Mutating an antibody Fv against a polymerase nucleotidyl transferase domain

The starting design is an antibody Fv modelled against a polymerase nucleotidyl transferase domain-containing protein from the Cyanobacteriota/Melainabacteria group. It sits across a target helix and the neighbouring loops.

Target: MPKSKKIYSIEDIKNIIHSHEAVLQDKYKTVKFYLFGSYARGEQTAKSDIDLLVELEESISMFKFLDLEEDLEKIFGKKIDLGTPDSLKPYIKDSILKESITL

Starting design: VH: QVQLVQSGAEVKKPGASVKVSCKVSGYTLTDEIIHWVRQAPGKGLEWMGGFDSPSGKKIYAQKFQGRVTMTEDTSTDTAYMELSSLRSEDTAVYYCATEDISNISSSFLDPWGQGTLVTVSS VL: QSVVTQPPSVSAAPGQKVTISCSGSSSNIRTGPVSWYQQLPGTAPKLLIYDNNKRPSGIPDRFSGSKSGTSATLGITGLQTGDEADYYCGTDDITGKQIVFGGGTKLTVL

Predicted structure:
């Protein structure tokens, strides 16, 4: 899978998610995305992973979650580290949500 | 109707490899994930990994990463699990089981194969 | 040793009811669909409950499932001697990229 060397802005990420939102919602029942990590803090480099959380309408199987992660990687041309808000470990959840940006 | 029929029991020495087969009958491997689960004598179920037939994607449990290889031959509707560098702790019944991927919100294993006993002894 | 825990054994008399708990965490039970399996002695596991609370065709309604937070429960009413088996819960740990099983519960019908 080819990797982009572009350093996305937060606005770039919002626009890309928005332009694919209907397809992602139809295929995976996604509700909302959050950005966190280096991109949310403005510390991203060309090699930084994009850290996302996705809120889903319902439970999702592991293999389908991996398909979603891969589709996002194709969309952005970068490695995606995908999680859900409900699956965050309690000891890091507050700090991640504090820095997160609703997309 | 859908059945998973596994290869017969095997006895291996430490350091050897084993390859267990799982033939799907009454159905084809076009929309299934084949999972491998083992059970040591008197112990519980331990997931080893899964192979998504349509995409070719596979995930191995971290414990088995580097020792397990999962493959499929769609022309014979047969899945394979190979475990290398066997130790006595690998003595177990090895099961294949299917996950239907038609519903993204579901993840359950049905049906299961009959199991393959692999005994590792010197 | 399992990150998802079950009581090691439960027992009840024929005709009574029993529940078997399955305790996990936000990374597994809370977010993943929960399934339950019955394993009779010397046999492969058999699916009893999927998607937290649904029964496959052929499973009688005296078997039930529920999930609340990070815990799941299998309920069995009208116990029969044929229900003596090991019972396992299972779920997806989607961020850990694994399927996890509980340690199993041996049901004895006395």
């Amino acid at each position: 899978m080819p990797k982009s060397k572009k350093i996305y802005s937060i606005e770039d990420i919002k626009n890309i998610i928005h332009s694919h939102e209907a397809v992602l919602q139809d295929k995976y029942k996604t509700v909302k995305f959050y950005l966190f990590g280096s991109y949310a803090r403005g510390e991203q480099t060309a090699k930084s992973d994009i850290d996302l959380l996705v809120e889903l309408e319902e439970s999702i199987s592991m293999f389908k979650f991996l398909d979603l992660e891969e589709d996002l990687e194709k969309i952005f041309g970068k490695k995606i580290d995908l999680g859900t808000p409900d699956s965050l470990k309690p000891y890091i959840k507050d700090s991640i949500l504090k820095e997160s940006i609703t997309l | 109707q859908v059945q998973l029929v596994q290869s017969g029991a095997e006895v291996k020495k430490p350091g050897a490899s084993v390859k267990v087969s799982c033939k799907v009958s009454g159905y084809t491997l076009t929309d299934e994930i084949i999972h491998w689960v083992r059970q040591a004598p008197g112990k519980g179920l331990e997931w080893m990994g899964g192979f998504d037939s349509p995409s070719g994607k596979k995930i191995y449990a971290q414990k088995f990463q580097g020792r397990v290889t999962m493959t499929e031959d769609t022309s014979t509707d047969t899945a394979y699990m190979e475990l290398s560098s066997l130790r006595s702790e690998d003595t177990a019944v090895y099961y294949c089981a299917t996950e239907d991927i038609s519903n993204i919100s579901s993840s359950f294993l049905d049906p299961w194969g009959q199991g393959t006993l692999v005994t590792v002894s010197s | 040793q399992s990150v998802v825990t079950q009581p090691p054994s439960v027992s009840a008399a024929p005709g009574q009811k029993v529940t078997i708990s399955c305790s996990g965490s936000s990374s597994n039970i809370r977010t993943g669909p929960v399934s339950w399996y019955q394993q009779l002695p010397g046999t492969a596991p058999k699916l009893l409950i999927y998607d937290n609370n649904k029964r496959p065709s052929g499973i009688p309604d005296r078997f039930s499932g529920s999930k609340s937070g990070t815990s799941a429960t299998l309920g069995i009413t009208g116990l029969q001697t044929g229900d003596e088996a090991d019972y396992y819960c299972g779920t997806d740990d989607i961020t850990g990229k694994q399927i996890v099983f509980g340690g199993g519960t041996k049901l004895t019908v006395l």

All structures are computed, so every effect on binding is a prediction. Numbering is sequential along each chain. Binder residues are labelled heavy or light, and unlabelled residues belong to the target.

Heavy I33, H35 and I59 surround target F63, while heavy W47 and light I94 and I99 gather around M62. Heavy K57 forms salt bridges with D67 and E70, as light K97 does with E69. Heavy CDR3 runs along E58 to S61, and light CDR1 reaches D86 to L88.

1. Mutating heavy S to G at position 105, light S to V at 26 and light K to V at 97 is expected to reduce affinity. The original residues hydrogen-bond to E58, S59 and L88 and pair with E69. Losing these polar side chains may be the cost, but the candidate cannot be placed reliably.

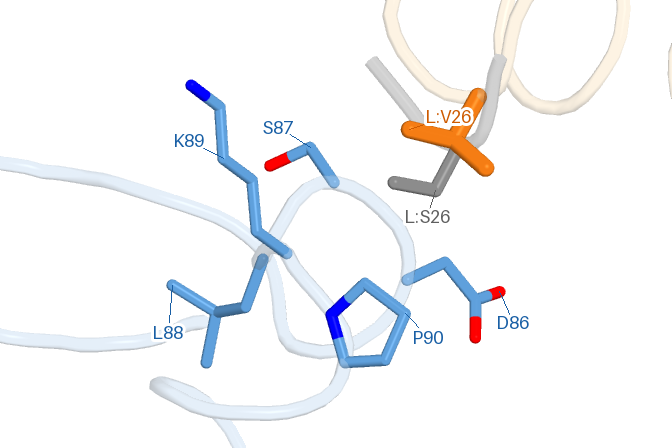
Light S to V at position 26 near target D86 to P90, with the old side chain gray, the new one orange and the target blue. Each close-up shows one of several predicted models, with close polar atoms joined by dashes; the discussion ignores those that don't recur across predictions.

2. Heavy G to K at position 50, I to S at 101 and S to F at 106 are expected to reduce affinity sharply. The original residues only graze F63, K64 and S61, respectively. No dependable pose emerges, though lysine and phenylalanine may crowd places held by small residues.

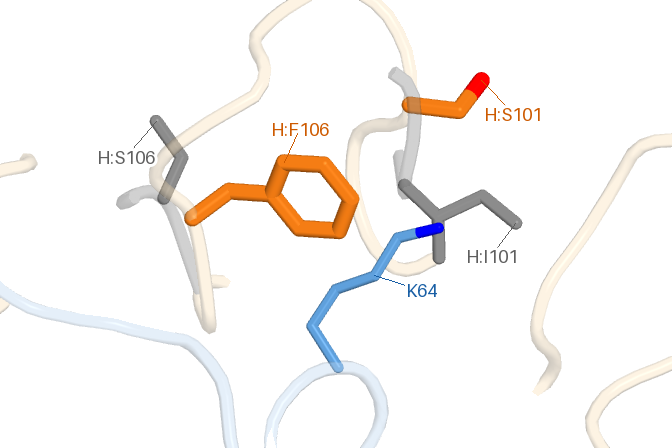
Heavy S to F at 106 and I to S at 101 near target K64, laid onto the baseline pose.

3. With heavy I to V at position 33, G to A at 50 and K to R at 57, predicted affinity is essentially unchanged. Valine and alanine both rest against F63, and arginine keeps the salt bridges while trading F63 for L66. Heavy W47 loses M62, so gains and losses may cancel. The baseline stays.

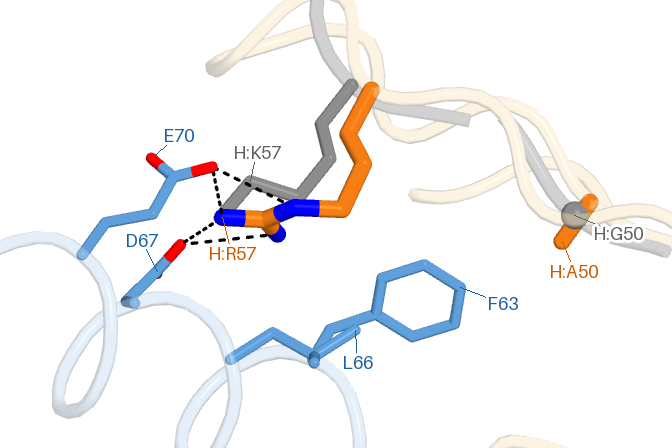
Heavy K to R at 57 and G to A at 50, with target F63, L66, D67 and E70.

4. Heavy K to H at position 57 with S to R at 107 is expected to reduce affinity. Histidine reaches D67 and E70 through hydrogen bonds instead of salt bridges, and arginine retains contact with S61. Mostly neutral histidine probably suits this acidic patch less well than lysine.

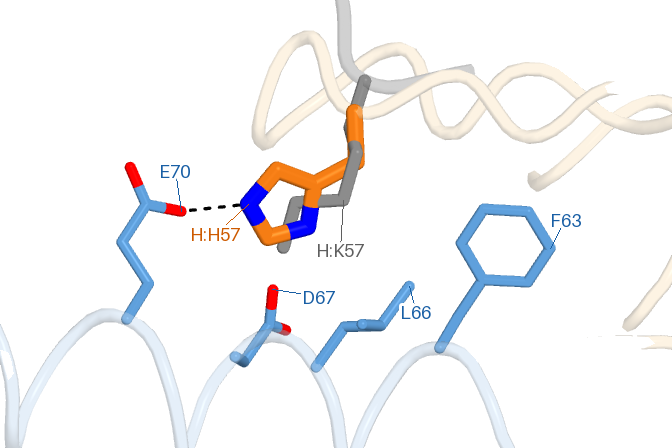
Heavy K to H at 57, with target F63, L66, D67 and E70.

5. Pairing heavy I to V at position 101 with light I to S at 94 is expected to reduce affinity greatly. Heavy I101 only brushes K64, whereas light I94 lies against M62 and F65. Lost hydrophobic packing is a plausible cause, without a trustworthy pose to confirm it.

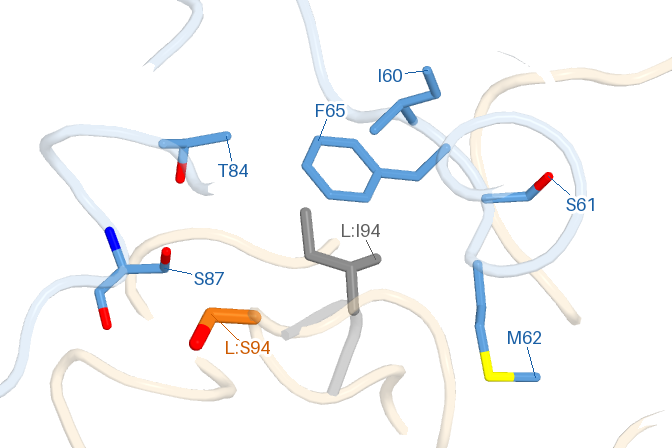
Light I to S at 94 near target M62 and F65, laid onto the baseline pose.

6. Heavy S to R at position 55, heavy S to H at 105 and light P to H at 33 are expected to enhance affinity. Heavy H105 adds contact with K29 and hydrogen-bonds to the backbone of both E58 and S59. Heavy I104 gains I60, and light T31 bonds to S59. A closer fit along this loop may outweigh light H33's looser contact with S59 and heavy R55's proximity to positively charged K64. This candidate becomes the baseline.

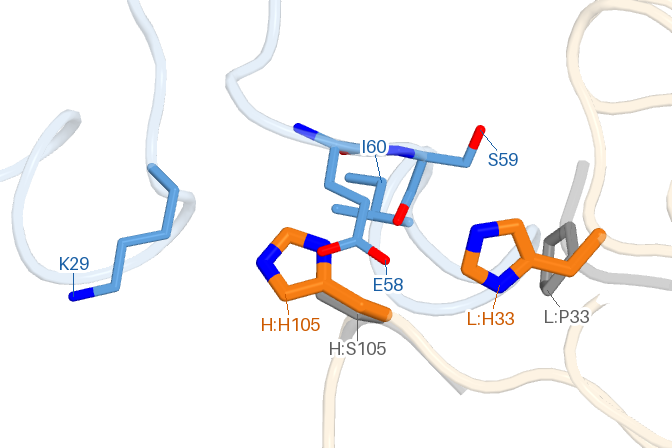
Heavy S to H at 105 and light P to H at 33, with target K29 and E58 to I60.

7. Changing heavy S to P at position 107 and light R to K at 30 is expected to reduce affinity. Proline still meets S61, and lysine exchanges a bond to the D86 backbone for a salt bridge. However, heavy H105 and light S26 lose their bonds to the E58 and L88 backbones, which may matter more.

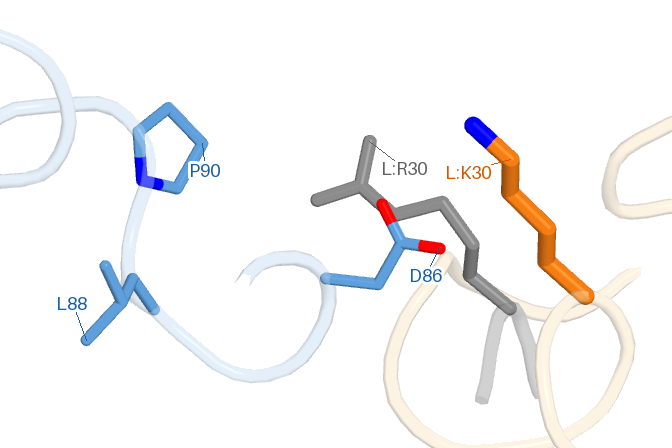
Light R to K at 30, with target D86, L88 and P90.

8. Light S to Y at position 27, I to Y at 94 and K to L at 97 are expected to reduce affinity. The tyrosines find backbone hydrogen bonds at L88 and I60. These apparently fail to repay the loss of F65 at light 94, and of L66 and the E69 salt bridge at light 97.

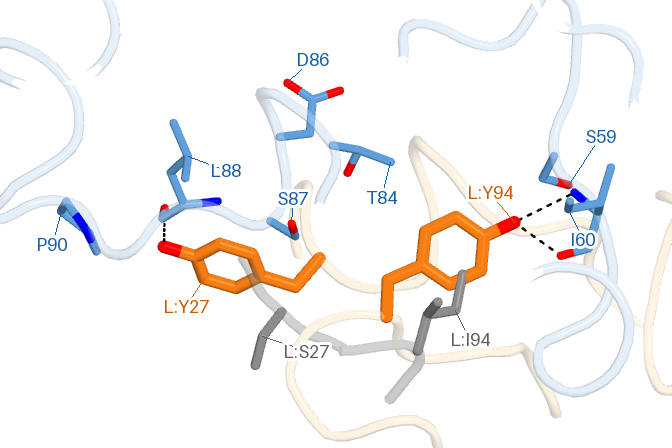
Light I to Y at 94 and S to Y at 27, with target I60, T84, S87 and L88.

9. Heavy I to Y at position 33 and I to L at 59 leave expected affinity about level. Both keep their packing, while tyrosine adds a hydrogen bond to D67 and leucine reaches M62. Heavy R55 gains salt bridges, but contacts lost elsewhere with F63, Y28 and E58 may offset them. Neither mutation is kept.

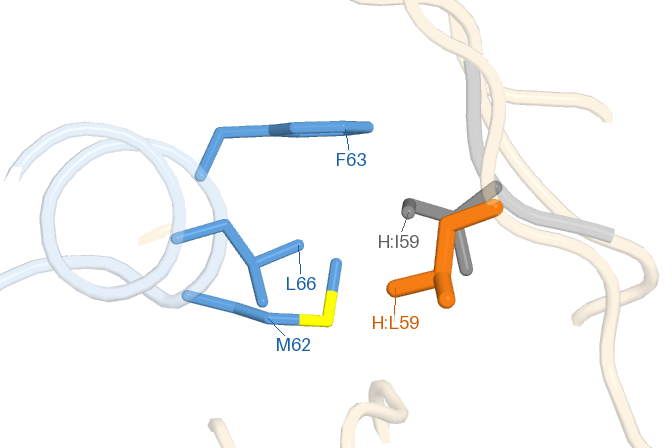
Heavy I to L at 59, with target M62, F63 and L66.

10. A candidate with heavy H to N at position 105, light H to Y at 33 and light D to K at 92 is expected to reduce affinity severely. In the baseline, light D92 bonds to the M62 backbone and heavy H105 holds E58 and S59. Reversing the aspartate's charge could disrupt this region, but the new arrangement is too uncertain to tell.

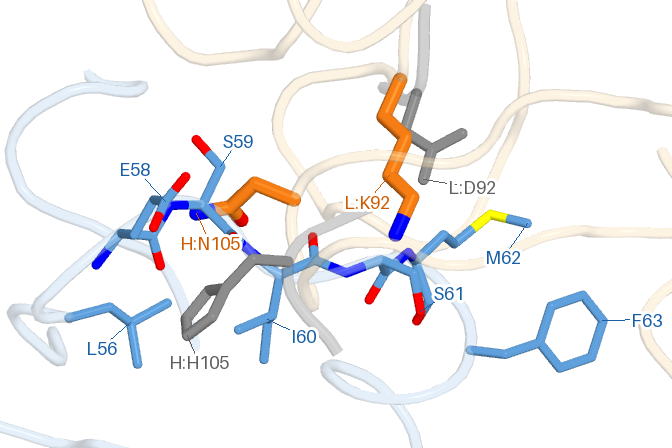
Heavy H to N at 105 and light D to K at 92 near target E58 to F63, laid onto the baseline pose.

11. Heavy I to P at position 104, light T to D at 31 and light D to S at 92 are expected to reduce affinity. Proline keeps the backbone bond to S61 but gives up Y28 and I60. Light D31 approaches similarly charged D86, and light S92 loses the bond to M62. Any of these could contribute.

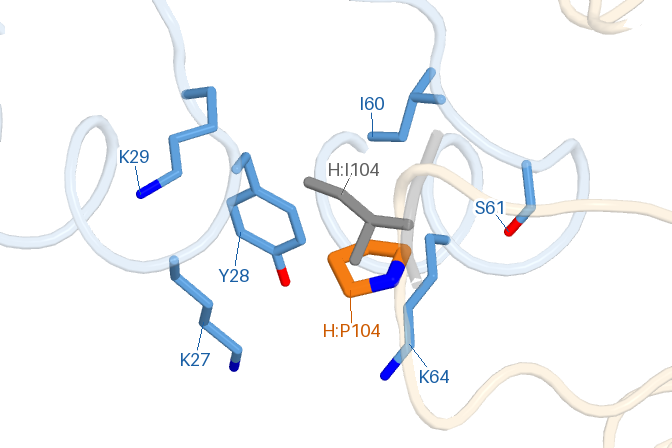
Heavy I to P at 104, with target Y28, I60, S61 and K64.

12. Together, heavy K to R at position 57 and light T to S at 31 are expected to enhance affinity. Arginine preserves the salt bridges, reaches L66 and bonds to the F63 backbone. Serine adds contact with D86, and heavy R55 now pairs with E70 and D71. Better charge pairing may explain the gain, although the same arginine brought no net benefit in candidate 3. Both mutations enter the baseline.

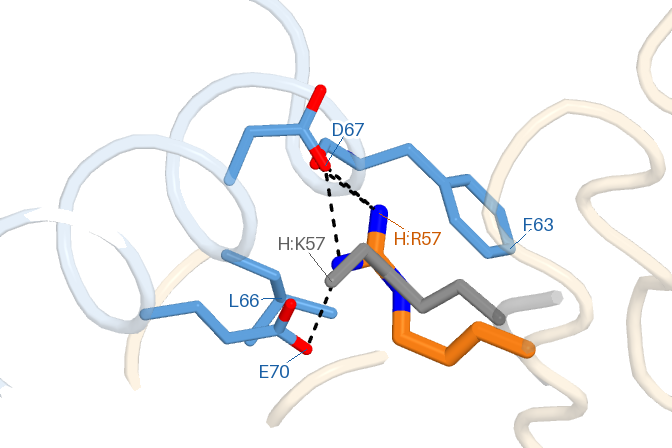
Heavy K to R at 57, with target F63, L66, D67 and E70.

13. Heavy D to L at position 52, R to W at 57 and S to T at 107 are expected to reduce affinity drastically. Heavy D52 and S107 normally meet F63 and S61, and tryptophan cannot replace arginine's salt bridges to D67 and E70. Lost charge pairing is a likely factor, though the pose is unresolved.

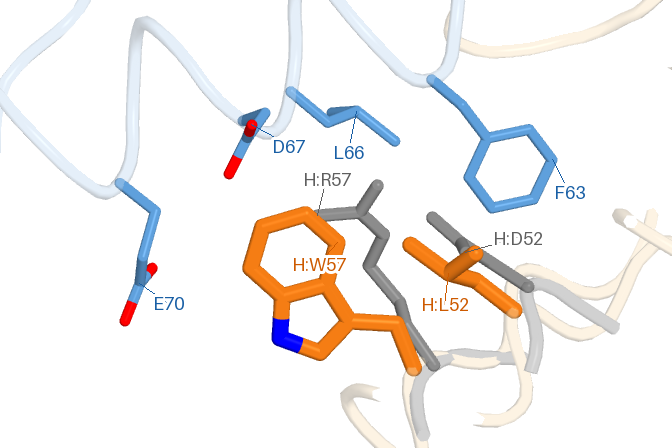
Heavy R to W at 57 and D to L at 52, with target F63, L66, D67 and E70.

14. Introducing heavy G to I at position 50, I to V at 59 and E to F at 99 is expected to reduce affinity. Isoleucine and phenylalanine press against F63, but heavy 99 loses its hydrogen bond to S61, and valine retains only slight contact with L66. The pose shifts and heavy W47 leaves M62, suggesting too much bulk around F63.

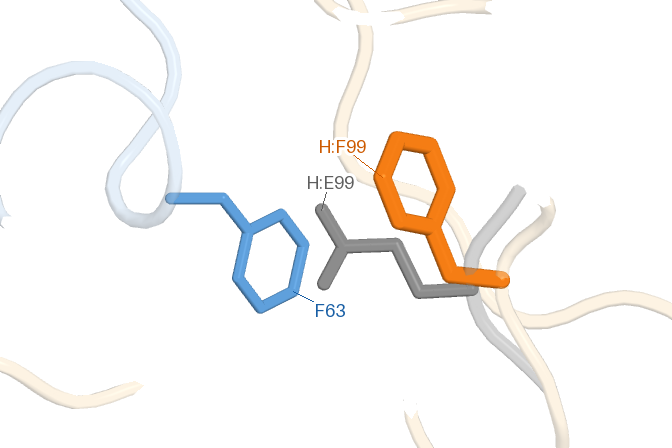
Heavy E to F at 99 beside target F63, with the old binder laid onto the new pose.

15. Heavy I to V at position 33, E to Q at 99 and I to T at 101 are expected to enhance affinity. Their contacts with F63, S61 and K64 are unchanged and explain little. Light H33 gains a hydrogen bond to E58, and shedding a negative charge near an acidic surface may help. These mutations are carried forward.

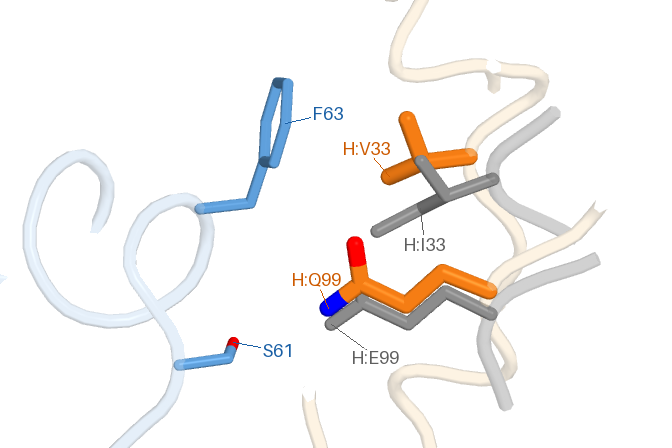
Heavy E to Q at 99 and I to V at 33, with target S61 and F63.

The best design combines candidates 6, 12 and 15. Its mutations are expected to enhance affinity greatly over the start, with moderate confidence in the modelled interface.

Final design: VH: QVQLVQSGAEVKKPGASVKVSCKVSGYTLTDEVIHWVRQAPGKGLEWMGGFDSPRGRKIYAQKFQGRVTMTEDTSTDTAYMELSSLRSEDTAVYYCATQDTSNIHSSFLDPWGQGTLVTVSS VL: QSVVTQPPSVSAAPGQKVTISCSGSSSNIRSGHVSWYQQLPGTAPKLLIYDNNKRPSGIPDRFSGSKSGTSATLGITGLQTGDEADYYCGTDDITGKQIVFGGGTKLTVL

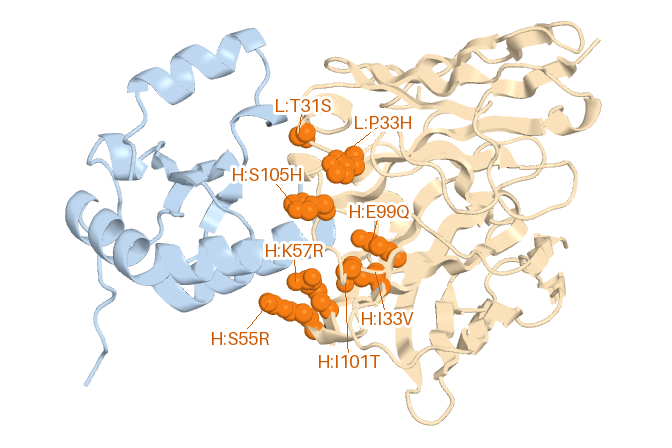
The final complex, with the target pale blue, the binder pale orange and side chains that differ from the start as orange spheres.

The predictions favor snug packing around target M62, F63, F65 and L66, supplied by heavy V33, H35, W47 and I59 and light I94 and I99. They favor long, positive side chains at heavy 55 and 57 and light 97, facing acidic D67, E69, E70 and D71. Along E58 to M62, they favor hydrogen bonding from heavy Q99 and H105 and light S31, H33 and D92, with heavy I104 providing both a backbone bond and hydrophobic packing.

They disfavor bulk at heavy 50, removing the charge at heavy 57 or light 97, and replacing light D92 or I94. Added contacts often fail to compensate for lost ones. Because every candidate combines mutations, these preferences for individual positions remain inferences.